Side-chain substitutions in an antibody Fv modelled against an Enterobacterales antitoxin

The starting design was an antibody Fv that sat on the antitoxin of a toxin-antitoxin system mainly through its heavy-chain loops. Structures and binding outcomes alike were computed by structure prediction, and none was measured. Residues are numbered sequentially along each chain, without a standard antibody scheme.

Target sequence: MNPVIQKAIKIAGSQKELGSRVGVSQKTVHAWLHGADFAGKYILPIVTATEGKISAYEILNSLNKQDTK

Starting design: VH: EVQLVESGPALVKPTQTLTLTCSFSGFSLSAANVGISWIRQPPGKALEWLALIDDLDEVVYITYSSSLKTRLTISKDTSKSQVVLTMTNMDPVDTATYYCARNYYDDDYDTEFADLWGRGTLVTVSS VL: QPVLTQPPSASGTPGQRVTISCSGSSSNIGSYSVSWYQQVPGTAPKLLIYGNDKRPSGVPDRFSGSKSATSASLAISGLQSEDEADYYCAAGDSSITYVMVFGGGTKLTVL

Predicted starting complex, target first:
């Protein structure tokens, strides 16, 4: 699991709620949680959705550690 | 009517690249909570999941089997309602029936499963 | 080796109840929902159970699923000759893939 996305889900309360705050479907959040790469355009929306409790740097680091293939 | 049909060569030589096409109808790949998986089954043996492609919120998400990811590439052709799988460096142990399937995600139970399967296509890798 | 372990075979007579086990670990069955597939020889798999215990439309209620800790079970009550098939469990796995990892399969023979 992606630990940064897991933390974001916990802050928002649910995968559905994080998705609503970010502007994506619950399935999209589910894919992110399980290690799917996500577009850089979602970095700042995730920072906003977590009220700044997760930094843009933490999110960028989670993408750099993902295997895109 | 929702359908998936696999197509590709019945026979490949060792080291060649396999290209398989899943032609689907009756649903959109961008529809909520659906994706396309590839799954294979060697003769008389168990099912093995290979790859998933999703088209979610105008972004394509791809997941590969960890053991095969260096050999696999999955892509979509939206103009043709097709998903294409490539597998490099084929070997006789890769002889199998290859299925494409629709993956469904159930929001209420946070679960992925293959709810509809194609009939499969047998690919034999010669010795 | 399959990450999810199933008995290679099972058998029963018409009218009996049979169970097929699926043993995993905290990284798969302990963390992800289980689905079950029926495969009649020479045909594609068909979804029987998703979300541990749910039946899709068209699957008879004599098929049921359950999960406890890191194991899952498929039960078939009122066994019929048409139930003779291979049965596969599947779940996500945190170290392999969240999508699905299949068990080794169980061949059910109806005597």
């Amino acid at each position: 699991m992606n630990p940064v996305i897991q933390k974001a889900i916990k802050i928002a309360g649910s995968q559905k709620e994080l998705g609503s705050r970010v502007g994506v479907s619950q399935k999209t959040v589910h894919a992110w949680l399980h290690g799917a790469d996500f577009a850089g355009k979602y970095i700042l929306p995730i920072v906003t959705a977590t009220e700044g409790k997760i930094s843009a740097y933490e999110i960028l680091n989670s993408l750099n550690k993902q295997d895109t293939k | 009517e929702v359908q998936l049909v696999e197509s590709g060569p019945a026979l490949v030589k060792p080291t060649q690249t396999l290209t398989l096409t899943c032609s689907f109808s009756g649903f959109s790949l961008s529809a909520a909570n659906v994706g396309i998986s590839w799954i294979r089954q060697p003769p008389g043996k168990a099912l093995e999941w290979l790859a998933l492609i999703d088209d979610l919120d105008e972004v394509v998400y791809i997941t590969y089997s960890s053991s095969l990811k260096t050999r696999l590439t999955i892509s979509k052709d939206t103009s043709k309602s097709q998903v294409v799988l490539t597998m490099t460096n084929m070997d006789p142990v890769d002889t199998a029936t290859y299925y494409c399937a629709r993956n469904y995600y159930d929001d209420d139970y946070d679960t992925e499963f293959a709810d509809l399967w194609g009939r499969g296509t047998l690919v034999t890798v010669s010795s | 080796q399959p990450v999810l372990t199933q008995p290679p075979s099972a058998s029963g007579t018409p009218g009996q109840r049979v169970t097929i086990s699926c043993s995993g670990s905290s990284s798969n069955i302990g963390s992800y929902s289980v689905s079950w597939y029926q495969q009649v020889p020479g045909t594609a798999p068909k979804l029987l159970i998703y979300g541990n215990d749910k039946r899709p439309s068209g699957v008879p209620d004599r098929f049921s699923g359950s999960k406890s800790a890191t194991s899952a079970s498929l039960a078939i009550s009122g066994l019929q000759s048409e139930d003779e098939a291979d049965y596969y469990c599947a779940a996500g796995d945190s170290s392999i893939t969240y999508v699905m990892v299949f068990g080794g399969g169980t061949k059910l023979t109806v005597l």

Heavy-chain CDR-H2 lay along target V24, S25, K27 and T28 and reached W32 and A36, with heavy-chain D54 forming a salt bridge to K27. CDR-H3 met target Q15, Q26, K27 and H30, while the heavy-chain framework touched target K69. The light chain contributed tyrosines against target H30 and H34. This design served as the first lead, and each candidate was made from, and compared with, the current lead.

The first candidate combined heavy-chain N103E and D110Y in CDR-H3. N103 had no stable contact with the target, whereas D110 hydrogen-bonded to target Q15 and H30. The pair came out behind in the prediction, and the complex could not be modelled reliably. A bulky ring may have been a poor replacement for a compact hydrogen-bond acceptor, although N103E could also have been responsible.

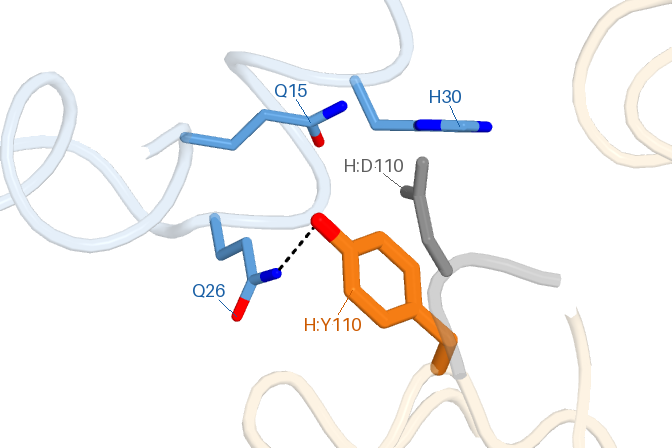
Heavy-chain D110Y near target Q15, Q26 and H30, with the old side chain in gray, the new one in orange and target residues in blue, as in all close-ups. Each close-up shows one of several predicted models, with close polar atoms joined by dashes; some don't hold up in repeat predictions, and the text doesn't count them.

Light-chain Y98W enlarged a CDR-L3 ring that rested against target H30 and H34. Predicted affinity decreased, and no dependable binding geometry emerged. The indole may have been too large for the space beside the histidines.

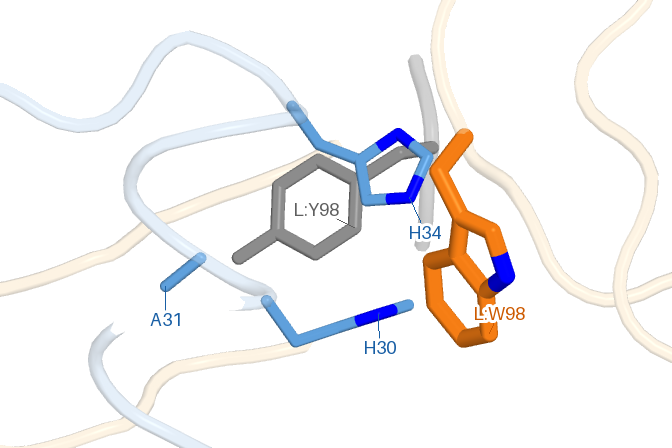
Light-chain Y98W with target H30, A31 and H34.

Heavy-chain L56E and Y105N were tested together. L56, in CDR-H2, lay against target K27 and T28; Y105, in CDR-H3, hydrogen-bonded to target Q26 and covered Q26, K27 and H30. This candidate was a poorer predicted binder, with an uncertain placement. Both substitutions traded nonpolar surface for polar groups, plausibly weakening the packing around K27.

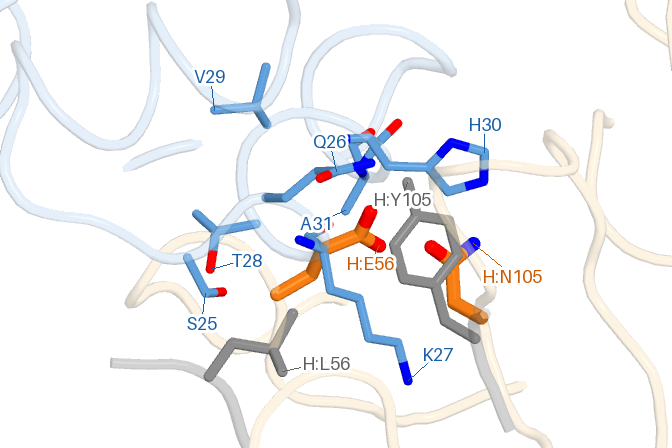
Heavy-chain Y105N and L56E, overlaid on the earlier design's pose, with target S25 through A31.

The next candidate carried heavy-chain D57T and E112Y. D57, in CDR-H2, touched target V24 and hydrogen-bonded to T28 and to both the side chain and backbone of S25. E112, in CDR-H3, only grazed target K27 and H30. The predicted effect was negative, and the pose was unresolved. Threonine probably could not reproduce the carboxylate's bonds, but the two substitutions were not separated.

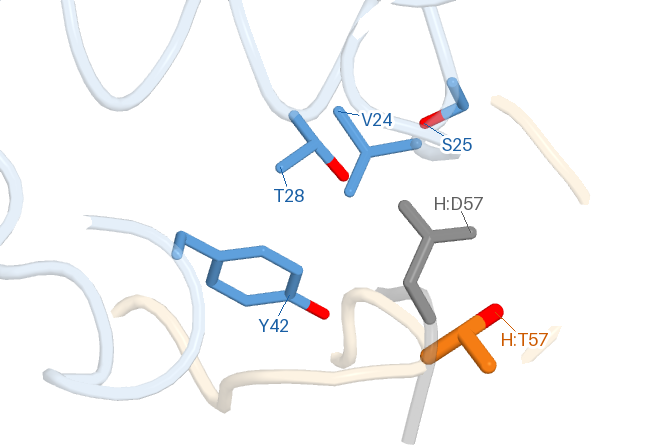
Heavy-chain D57T, overlaid on the earlier design's pose, with target V24, S25, T28 and Y42.

Heavy-chain Y61F and light-chain Y98F each removed a tyrosine hydroxyl. Y61, in CDR-H2, hydrogen-bonded to target W32 and leaned on W32 and A36, while Y98 contacted target H30 and H34. The candidate was predicted to bind more weakly and gave no trustworthy pose. Either hydroxyl might have mattered, and the starting design remained the current lead.

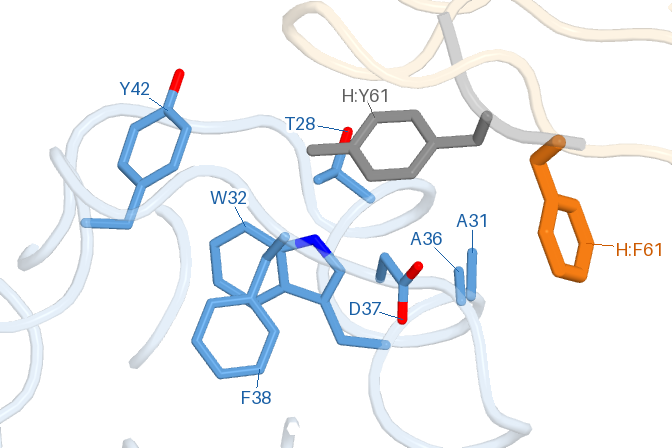
Heavy-chain Y61F with nearby target residues, including A31, W32 and A36.

Heavy-chain V59G removed a CDR-H2 side chain that had no persistent target contact. Predicted affinity increased greatly, and this candidate became the current lead. G59 made no steady contact either, but its neighbours shifted. Heavy-chain L56 gained packing on target A31, and heavy-chain D57 added packing and a backbone hydrogen bond to target T28. Heavy-chain Y61 left target W32, and heavy-chain N33 lost its backbone bond to target K27. Glycine permits backbone angles that valine disfavors, so it may have let the loop settle against the target helix.

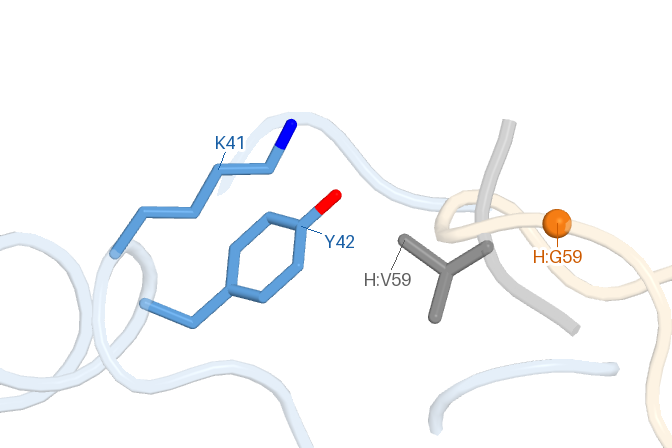
Heavy-chain V59G with target K41 and Y42.

Heavy-chain A32D was then paired with L56I. A32, in CDR-H1, had no lasting contact, and L56 now rested on target K27 and A31. The pair came out far behind in the prediction. D32 merely brushed target S25, and I56 contacted target K27, T28 and A31. CDR-H1 gained hydrogen bonds to target Q26 and K27, but the salt bridge from heavy-chain D54 to K27 and the bond from heavy-chain Y105 to Q26 disappeared. The new bonds apparently did not compensate.

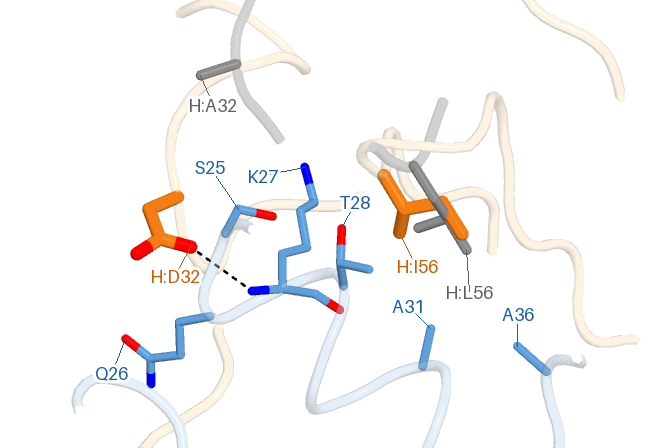
Heavy-chain L56I and A32D with target S25, Q26, K27, T28, A31 and A36.

Light-chain S31E and Y32L altered CDR-L1, where S31 skimmed target H34 and Y32 both packed against it and hydrogen-bonded to it. The result was a better predicted binder, and both substitutions were carried forward. E31 hydrogen-bonded to the backbone of target M1 and touched M1 and H34. L32 still packed on H34, joined by light-chain S94. The longer reach of glutamate may have outweighed the lost tyrosine bond, though neither substitution was tested alone.

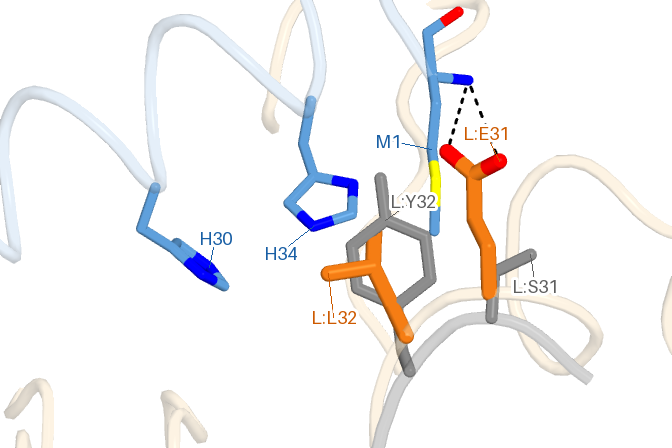
Light-chain S31E and Y32L with target M1, H30 and H34.

Heavy-chain L56I was next made by itself, again replacing the leucine against target K27 and A31. Predicted affinity fell sharply, and no reliable complex was obtained. Isoleucine branches closer to the backbone, which may have strained CDR-H2 in this background.

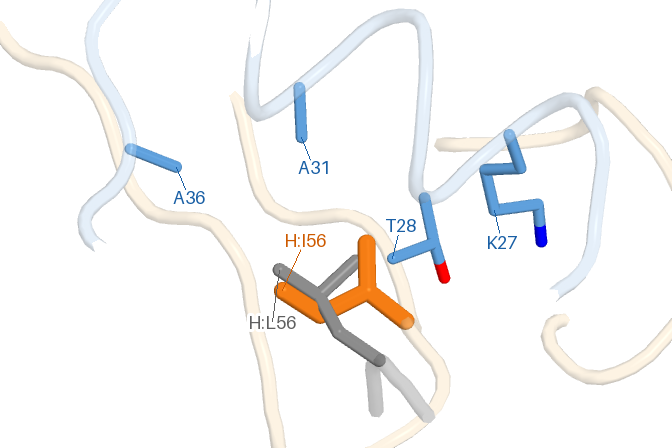
Heavy-chain L56I with target K27, T28, A31 and A36.

Light-chain S94R replaced the small CDR-L3 residue lying against target H34. This candidate was predicted to bind much more weakly. R94 no longer packed on H34 and only just reached target M1, while heavy-chain D57 lost its packing on target T28. A long cationic side chain probably did not fit where serine had.

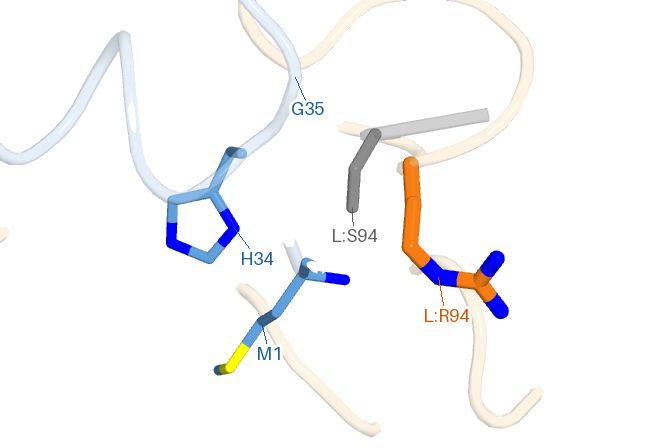
Light-chain S94R with target M1, H34 and G35.

Another candidate joined heavy-chain L56I with E112Y. In the current lead, L56 contacted target K27 and A31, and E112 hydrogen-bonded to target H30. The combination came out ahead in the prediction and became the current lead. The pose shifted, with I56 covering target K27, T28 and A31 and Y112 making only glancing contact with K27 and H30. Heavy-chain N33 exchanged packing on K27 for a hydrogen bond, D54 added packing, and D55 added a backbone bond to the same lysine. Heavy-chain E58 lost hydrogen bonds to target W32 and A39. Because L56I alone had lowered predicted affinity in the same lead, E112Y made the difference here, perhaps by repositioning the loops, since its own contacts explained little.

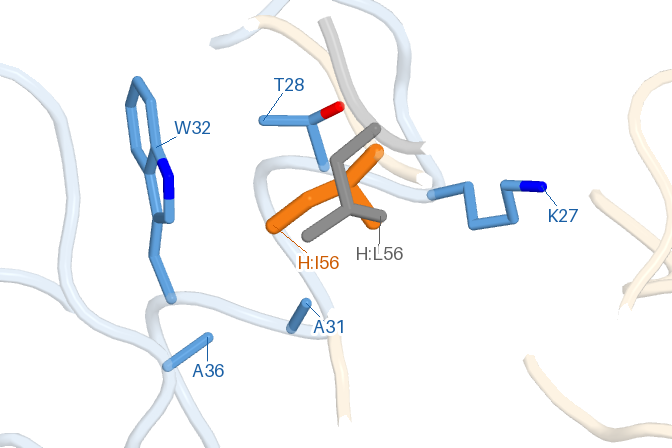
Heavy-chain L56I with target K27, T28, A31, W32 and A36.

Heavy-chain D57R was combined with light-chain Y98F. D57 held its hydrogen bonds to target S25 and T28, and Y98 lay on target H30 and H34. The predicted effect was strongly negative, with no well-defined pose. Arginine would be unable to accept the carboxylate's bonds, although a contribution from Y98F could not be excluded.

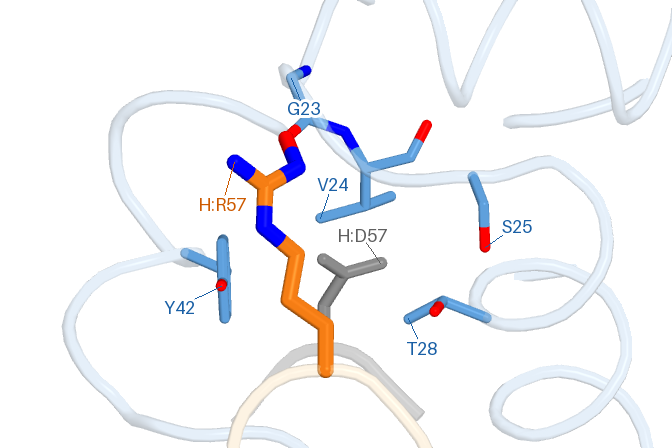
Heavy-chain D57R with target G23, V24, S25, T28 and Y42.

Heavy-chain E58Y and Y112H followed. E58, in CDR-H2, formed a salt bridge with target K41 and packed against K41 and Y42, while Y112 sat at the fringe of target K27 and H30. This was a much poorer predicted binder, and its placement was uncertain. Removing the charge partner of K41, or undoing the effect of Y112, could have accounted for the result.

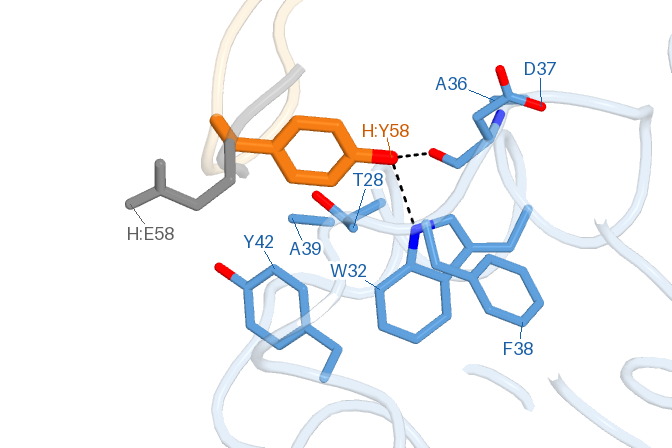
Heavy-chain E58Y with nearby target residues, including W32, A39 and Y42.

Heavy-chain Y105L replaced a tyrosine that hydrogen-bonded to target Q15 and Q26 and lay across Q26, K27 and H30. Predicted affinity decreased markedly. L105 kept the packing but neither hydrogen bond. CDR-H1 rearranged its bonds around target Q26 and K27, and heavy-chain Y64 and L72 lost contact with target K69. Nonpolar bulk alone therefore seemed insufficient here.

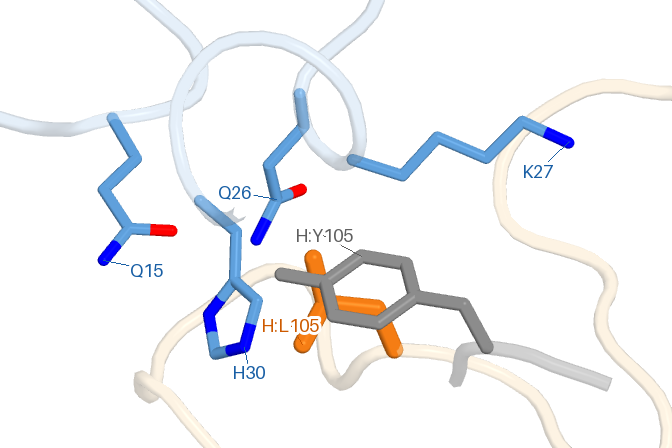
Heavy-chain Y105L with target Q15, Q26, K27 and H30.

Heavy-chain D57V put a nonpolar side chain in place of the aspartate bonded to target S25 and T28. It came out well behind in the prediction. V57 touched target V24, T28 and Y42 but formed no hydrogen bonds with the target, and heavy-chain I56 lost its packing on target K27. As with the threonine and arginine candidates, loss of the carboxylate's bonds was a likely cause.

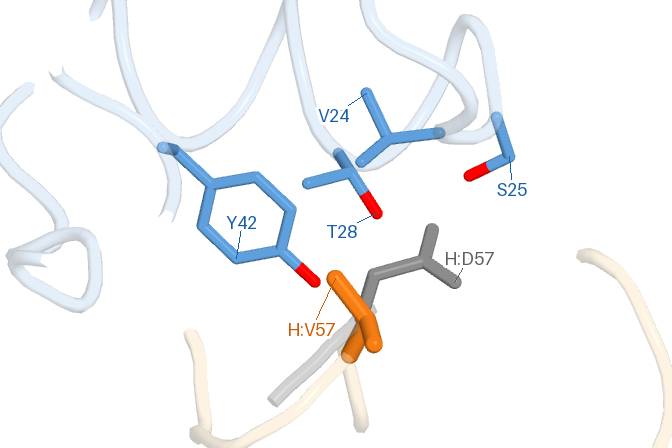
Heavy-chain D57V with target V24, S25, T28 and Y42.

The best design overall carried heavy-chain L56I, V59G and E112Y with light-chain S31E and Y32L. Its interface was modelled with confidence, and it was predicted to bind far more tightly than the starting design.

Final design: VH: EVQLVESGPALVKPTQTLTLTCSFSGFSLSAANVGISWIRQPPGKALEWLALIDDIDEGVYITYSSSLKTRLTISKDTSKSQVVLTMTNMDPVDTATYYCARNYYDDDYDTYFADLWGRGTLVTVSS VL: QPVLTQPPSASGTPGQRVTISCSGSSSNIGELSVSWYQQVPGTAPKLLIYGNDKRPSGVPDRFSGSKSATSASLAISGLQSEDEADYYCAAGDSSITYVMVFGGGTKLTVL

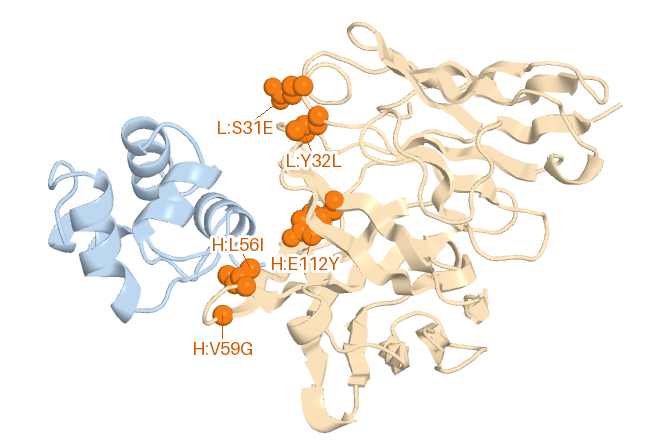
The whole final complex, with the target in pale blue, the binder in pale orange and side chains that differ from the start as orange spheres.

Overall, the predictions favored a binder that gripped the target helix from Q26 to H34 with acidic groups and closely fitted nonpolar surface. In the heavy chain, this meant D57 bonding to target S25 and T28, Y105 supplying both a ring and a hydroxyl near target Q15 and Q26, and D54 pairing with target K27. Heavy-chain D110 at target Q15 and H30 and E58 at target K41 fitted the same pattern, although they were changed only in pairs. Glycine was favored at heavy-chain position 59, and isoleucine at 56 only alongside Y112. Around target H30 and H34, the predictions preferred light-chain Y98, a small residue at light-chain 94, and the E31 and L32 pair, although only Y98 among these stood out in the final interface. They disfavored replacing the hydrogen-bonding groups at heavy-chain 57 and 105 with nonpolar ones, and crowding H34 with tryptophan or arginine.